A tyrosine on one of the target's helices offers a binder both an aromatic ring to lie against and a hydroxyl to hydrogen-bond with. The site around it mixes hydrophobic side chains, glycines and small polar residues. The target is a bacterial antitoxin SocA-like Panacea domain-containing protein.

Target sequence: MYAATTISRHIVDYCSRTNQPISNLKLQKVLYFLWIDYYKQTGKYLFNDVFSAWQFGPVIPEVYYEFCAYGGMPIDCLYDPQQIDQEDQEIISSILKKYLPITVSKLVNLTHLPNHPWDDIFNTKHSPRGTIPFDLIIRKECIV

The starting design is a helical minibinder of 78 residues: MSEVERLEEQLRELKRRLKESKKAGPRVLEAKIKAGASEESIKDTSLDFEFGIPALKDFIALVKERIKEAKKRGGGSQ

Computed backbone of the complex, before any changes:
Amino acid sequence: MYAATTISRHIVDYCSRTNQPISNLKLQKVLYFLWIDYYKQTGKYLFNDVFSAWQFGPVIPEVYYEFCAYGGMPIDCLYDPQQIDQEDQEIISSILKKYLPITVSKLVNLTHLPNHPWDDIFNTKHSPRGTIPFDLIIRKECIV
Amino acid sequence: MSEVERLEEQLRELKRRLKESKKAGPRVLEAKIKAGASEESIKDTSLDFEFGIPALKDFIALVKERIKEAKKRGGGSQ
Repeated sequence: MYAATTISRHIVDYCSRTNQPISNLKLQKVLYFLWIDYYKQTGKYLFNDVFSAWQFGPVIPEVYYEFCAYGGMPIDCLYDPQQIDQEDQEIISSILKKYLPITVSKLVNLTHLPNHPWDDIFNTKHSPRGTIPFDLIIRKECIV
Repeated sequence: MSEVERLEEQLRELKRRLKESKKAGPRVLEAKIKAGASEESIKDTSLDFEFGIPALKDFIALVKERIKEAKKRGGGSQ
């Protein structure tokens, strides 16, 4: 299990080195679907940092603040290799290949689907920026 | 450089980035429209700035608070 900042820096570095630097918004969406698919594949938590139900879908606030200075501009940071086990690096790489090609607008729409975790917190509970519990994510996204 | 001076320099840089981001959004969108970019590509750019400009404003507000606290602790660069 890792910190979400460890995973986010790994993603940012990969995107920068492949000349397709990622935006803060897309990073948040990719982290959400990466967490889900990693759990579906391994039964393990990729990180314990909790998602919050913001206007444009699930957000990890610590990661949001780390990259705030970029505004809407691509994050062109480079990092030294993050400490991620090689087996997990391969799993993460496989999942990233699935989600990085998807547009940010489509990823946002997927997080907004009715009766999915974001919708339950943001709209049904009327709790903007409310916590999205992992057990809700597992029930709605992983057990189907 | 003092803590206040470092924070004030950071604030100036963040304000510059905010001005650039506000200009970049319309510029990139206009260029995409002229080049015949897809509606989806245009939407993506719009979303990135709609999310990101408030993020930069949030960070500016945080740095302003840090400057206030640093000045209370021991004064500024003067």

All structures and changes in binding here are computed, and no experiment has checked them.

At the start, the binder's second helix supplies most of the interface, with F51, A55 and D58 meeting that tyrosine, target Y64. From the first helix, L14 and R17 touch target A69.

## Design 1: G52N

The way I see it, G52N is a predicted loss for binding against the starting design. Binder G52, on the second helix, only grazes target C68, G71 and G72. Asparagine touches G71 and hydrogen-bonds to target Y64, but the binder shifts. Its first helix gains contact with target Y65, while its E40 loses a hydrogen bond to target T103 and its F51 leaves target Q28. There is probably little room for a side chain here.

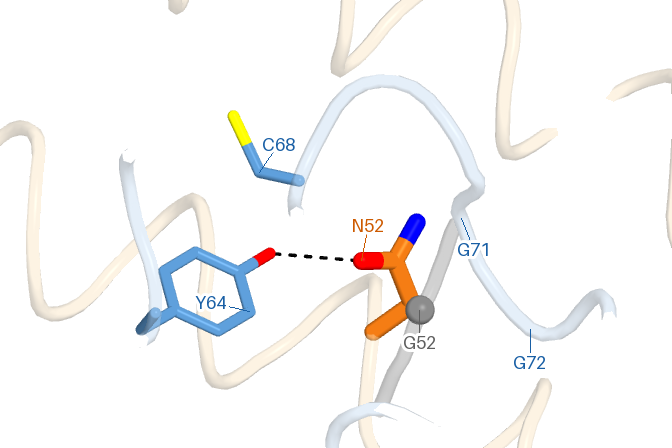
G52N, with the old residue in gray, the new side chain in orange and target Y64, C68, G71 and G72 in blue. Dashes in these pictures mark polar contacts in a single prediction; a bond that most other predictions lack is treated as absent in the text.

## Design 2: D48E

The predicted effect of D48E on binding, judged against the starting design, is neutral. Both acids hydrogen-bond to target S23, and the longer glutamate also reaches target V104. The serine hydroxyl seems to suit either carboxylate, and the binder keeps D48.

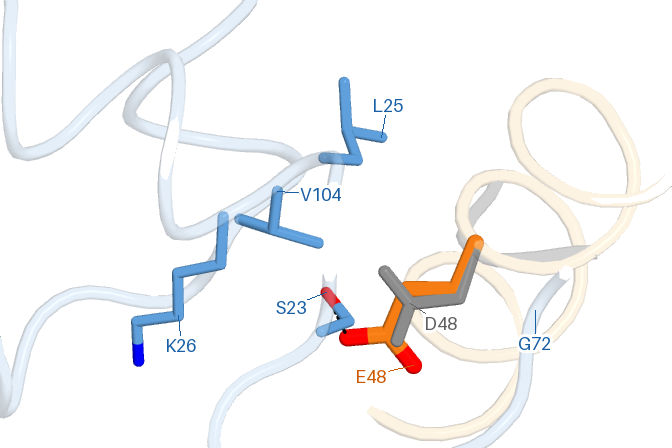
D48E beside target S23, L25, K26, G72 and V104.

## Design 3: D48Q and F51L

For D48Q with F51L, the computed effect is strongly unfavorable for binding. Glutamine preserves the hydrogen bond to target S23. Binder F51 sits in a pocket formed by target N24, L25, Q28, F56, V59 and Y64, of which leucine reaches only L25 and F56. Binder D58 also loses its hydrogen bond to target Y64. An underfilled pocket is a plausible cause, though the lost charge at position 48 may contribute.

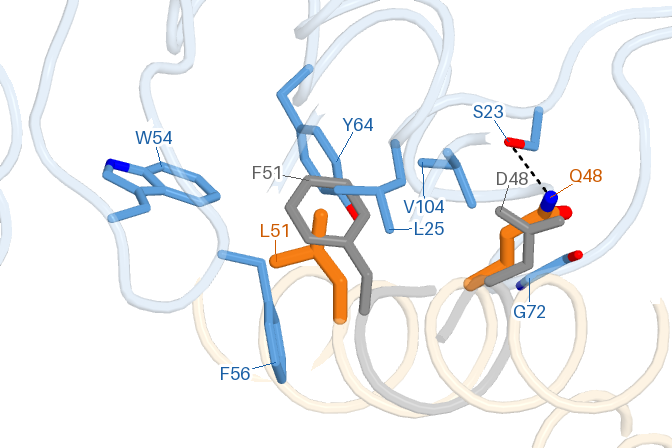
D48Q and F51L among target S23, L25, W54, F56 and Y64.

## Design 4: I53S

I read I53S as a loss for predicted binding. Binder I53 merely brushes target G71 and G72, and serine makes no lasting contact. Elsewhere, binder D44 and D58 lose hydrogen bonds to target V104 and Y64 respectively, although binder F51 gains a backbone bond to Y64. The effect may be indirect, since serine supports a helix less well than isoleucine.

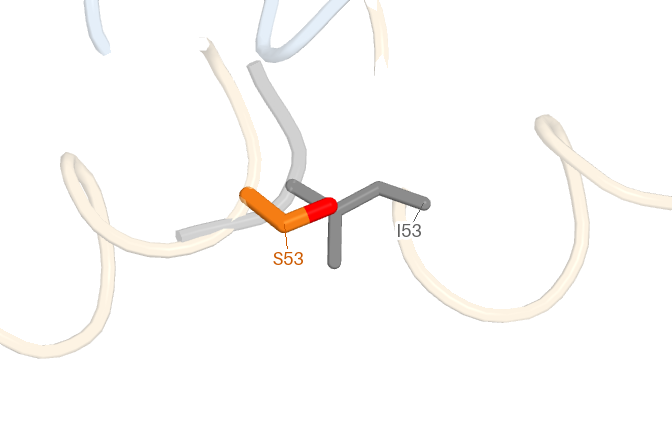
I53S, with no target residue near enough to draw.

## Design 5: L56M

Judged against the starting design, still the best so far, L56M reduces predicted binding. Binder L56 rests against target C68, A69 and G71, and methionine gives up C68. A flexible, unbranched chain may cover this patch of small residues less snugly than a branched one.

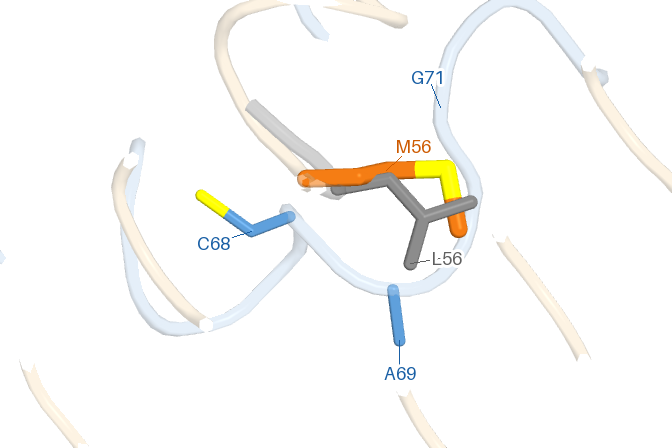
L56M facing target C68, A69 and G71.

## Design 6: D44F

D44F is predicted to be strongly unfavorable for binding. Binder D44 lies against target T103 and V104, and hydrogen-bonds to the backbone of target V104 and S105 and to the S105 side chain. With phenylalanine, the binder cannot be placed reliably, so its new contacts are unknown. A carboxylate suits backbone amides and a hydroxyl, and a bulky nonpolar ring presumably cannot replace it.

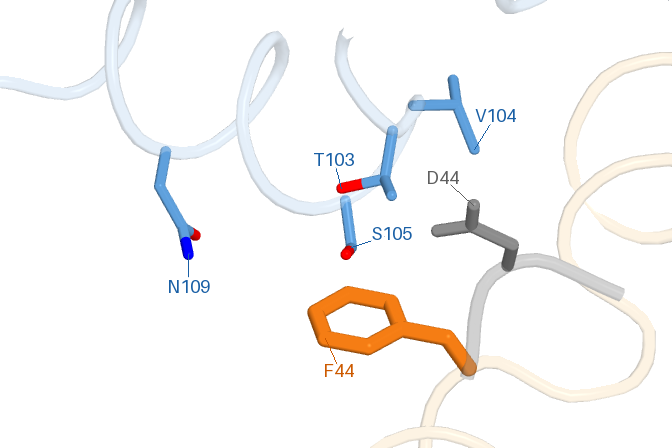
D44F laid onto the earlier design's pose, beside target T103, V104, S105 and N109.

## Design 7: E50A and L56I

As I see it, E50A with L56I is a predicted gain for binding. Alanine touches target F56, as glutamate does. Isoleucine keeps target A69 and G71 but drops C68, and binder D44 slips off target T103. These contacts do not explain the gain. Removing a charge beside an aromatic ring may help, as may alanine's preference for helices, but neither mutation is tested alone. Both carry forward in the best design so far.

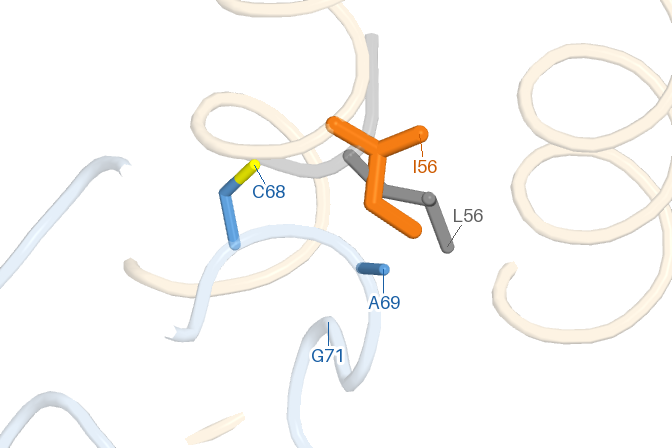
L56I next to target C68, A69 and G71.

## Design 8: K68A

Against the best design so far, the modelled effect of K68A on binding is neutral. Neither lysine nor alanine holds any contact with the target from this position, late in the second helix, which likely explains the indifference. The mutation is not kept.

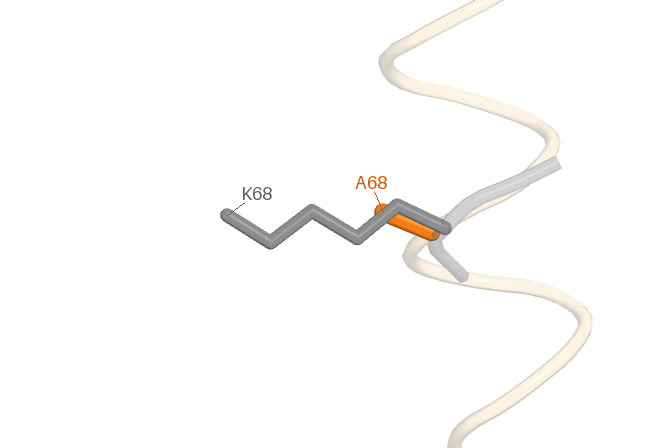
K68A, with no target residue close enough to show.

## Design 9: R17V and I56L

R17V with I56L comes out unfavorable for predicted binding. In design 7, binder R17 touches target A69 and hydrogen-bonds to its backbone, whereas the short valine hardly reaches it. Leucine at binder position 56 regains target C68. The missing hydrogen bond could account for the loss, but so could the return to leucine.

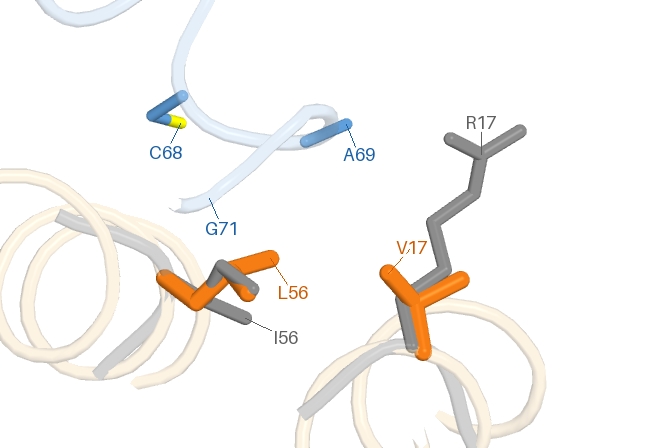
R17V and I56L around target C68, A69 and G71.

## Design 10: F51W

To my eye, F51W is a loss for modelled binding. Tryptophan retains most of the phenylalanine's pocket contacts but misses target V59. Binder D44 regains target T103, yet binder E40 loses its hydrogen bond to that threonine and binder A50 parts from target F56. The larger ring appears to fit less well and to unsettle the helix.

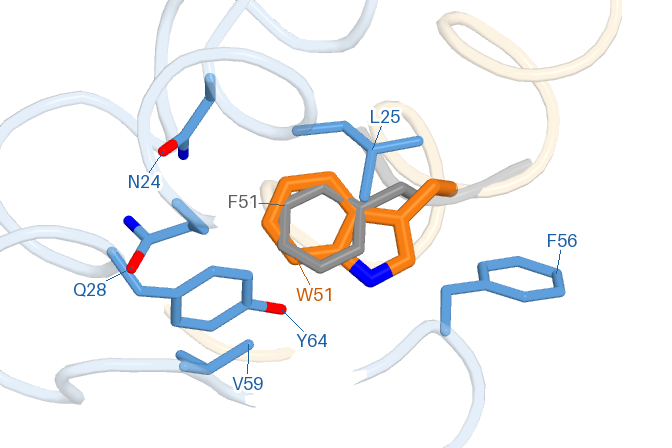
F51W amid target N24, L25, Q28, F56, V59 and Y64.

## Design 11: E40T and F49T

The effect of E40T with F49T, judged against design 7, is a large reduction in predicted binding. Binder E40 has a hydrogen bond to target T103 and a salt bridge with target K106, while the short, uncharged threonine simply touches T103. Binder F49 covers target G72 and M73, and its replacement holds neither. Binder F51 and I56 also lose target Q28 and A69 respectively. Polar and hydrophobic contacts vanish together, so their shares cannot be separated.

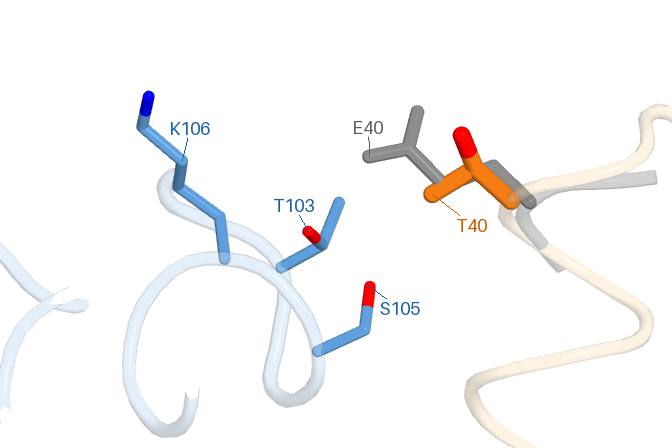
E40T near target T103, S105 and K106.

## Design 12: L47F and L62I

For L47F with L62I, the computed effect is neutral for binding. Binder L47 meets target F56 and S105, and phenylalanine adds target L25 and V108. At binder position 62, either side chain leans on target Y65. Both positions seem to tolerate these hydrophobic swaps, but the extra contact brings no net benefit and neither mutation is kept.

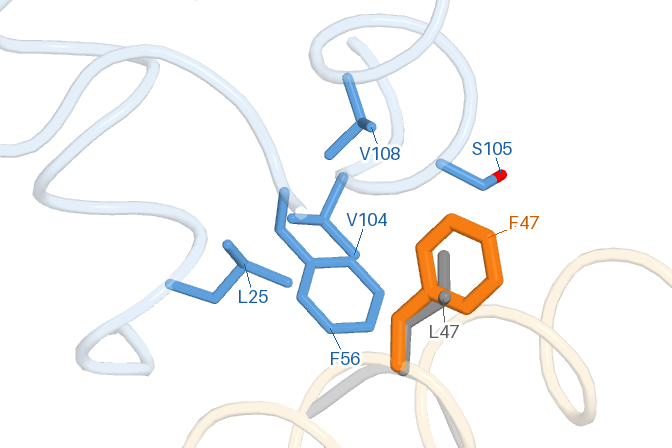
L47F among target L25, F56, V104, S105 and V108.

## Design 13: F49W and F51Y

I take F49W with F51Y to be a large predicted loss for binding. Tryptophan still covers target G72 and M73. Tyrosine loses the phenylalanine's contacts with target Q28 and V59, and binder A50 leaves target F56. The pocket may have no good place for a hydroxyl, although the tryptophan could carry a cost of its own.

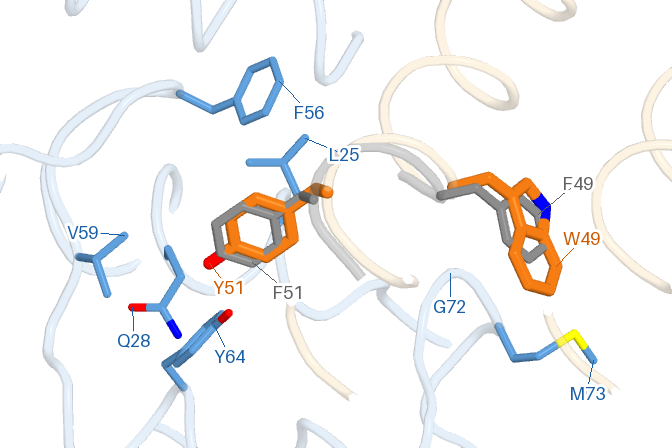
F49W and F51Y with target Q28, F56, V59, Y64, G72 and M73.

## Design 14: F51L and G52Y

Judged against the best design so far, F51L with G52Y sharply reduces expected binding. Leucine picks up target W54 but abandons target N24, Q28 and V59. Tyrosine presses on target C68 and G71, which glycine only skims. New contacts appear, including binder V28 with target M73, while others go, including the hydrogen bond from binder E40 to target T103. This is consistent with a poorly filled pocket, crowding beside it, or both.

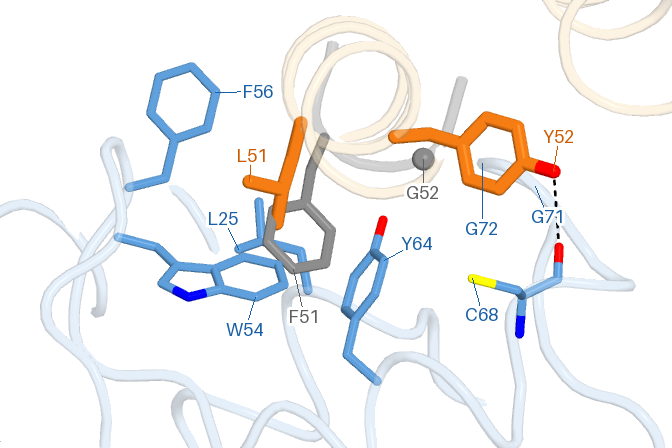
F51L and G52Y alongside target L25, W54, F56, Y64, C68 and G71.

## Design 15: R17Q and I56L

R17Q with I56L is computed to be unfavorable for binding. Glutamine can donate hydrogen bonds, yet it scarcely reaches target A69, and the arginine's bond to that backbone is gone. Leucine again recovers target C68. Because this design and design 9 both include I56L, neither isolates the arginine's contribution.

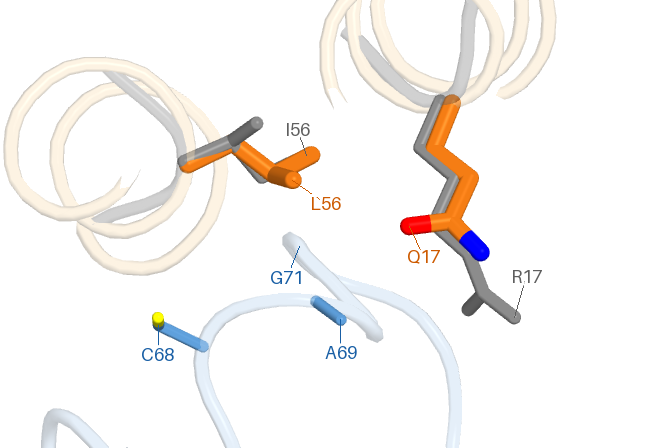
R17Q and I56L by target C68, A69 and G71.

## Design 16: P54Q

The way I see it, P54Q is a predicted gain for binding over design 7. Binder P54 only grazes target Y64, and glutamine makes similarly faint contact with target Y64 and R129. Binder D48 and I56 lose touch with target G72 and A69 respectively, so the contacts offer little explanation. Proline lacks the amide hydrogen that a helix uses, and replacing it may steady the second helix. The mutation is kept.

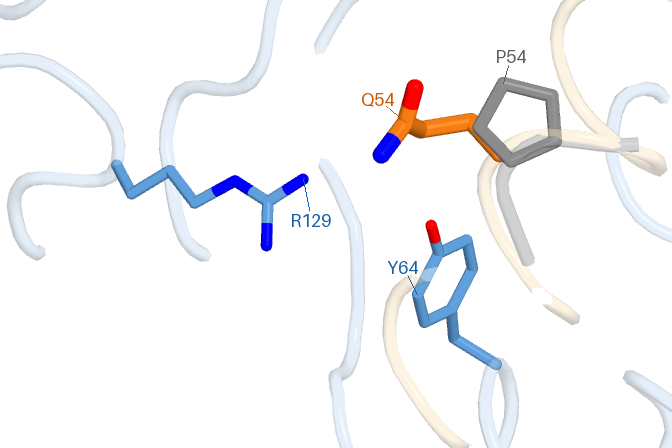
P54Q with target Y64 and R129.

## What the target wants

Design 16 is the best overall. It carries E50A, P54Q and L56I, and is predicted to bind better than the starting design, with a confidently modelled interface.

Final sequence: MSEVERLEEQLRELKRRLKESKKAGPRVLEAKIKAGASEESIKDTSLDFAFGIQAIKDFIALVKERIKEAKKRGGGSQ

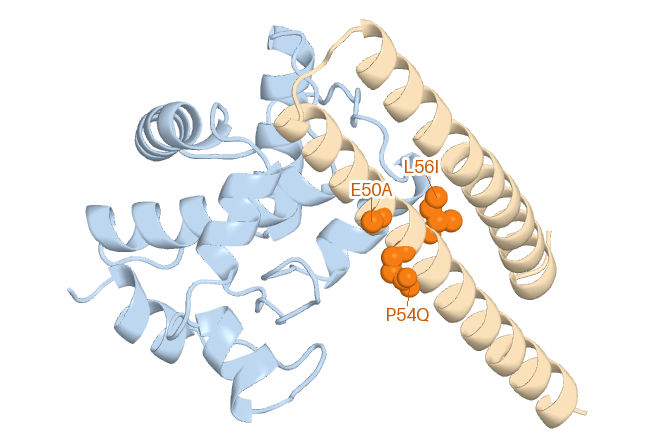
The final complex, with the target in pale blue, the binder in pale orange and the side chains changed by E50A, P54Q and L56I as orange spheres.

The predictions favor a helix that places phenylalanine at binder position 51, in the pocket lined by target L25, Q28, F56, V59 and Y64. Tryptophan does worse there, and every paired mutation involving leucine or tyrosine at that position does far worse.

They also favor acidic side chains facing the polar parts of the site. Binder D44 bonds to target S105, binder E40 pairs with target T103 and K106, and either acid at binder position 48 serves target S23. Binder D58, never mutated, engages target Y64 and R129 in the final model.

Hydrophobic residues complete the interface: binder L47 against target F56, binder F49 over target G72 and M73, and binder F59 and L62 on target Y65. Alanine at binder position 50 and isoleucine at 56 are favored as a pair, and glutamine is favored over proline at 54. The case for keeping binder R17, E40 and F49 rests on paired mutations only. Finally, the predictions argue against an aromatic ring at binder position 44, added bulk at 52, serine at 53 and methionine at 56.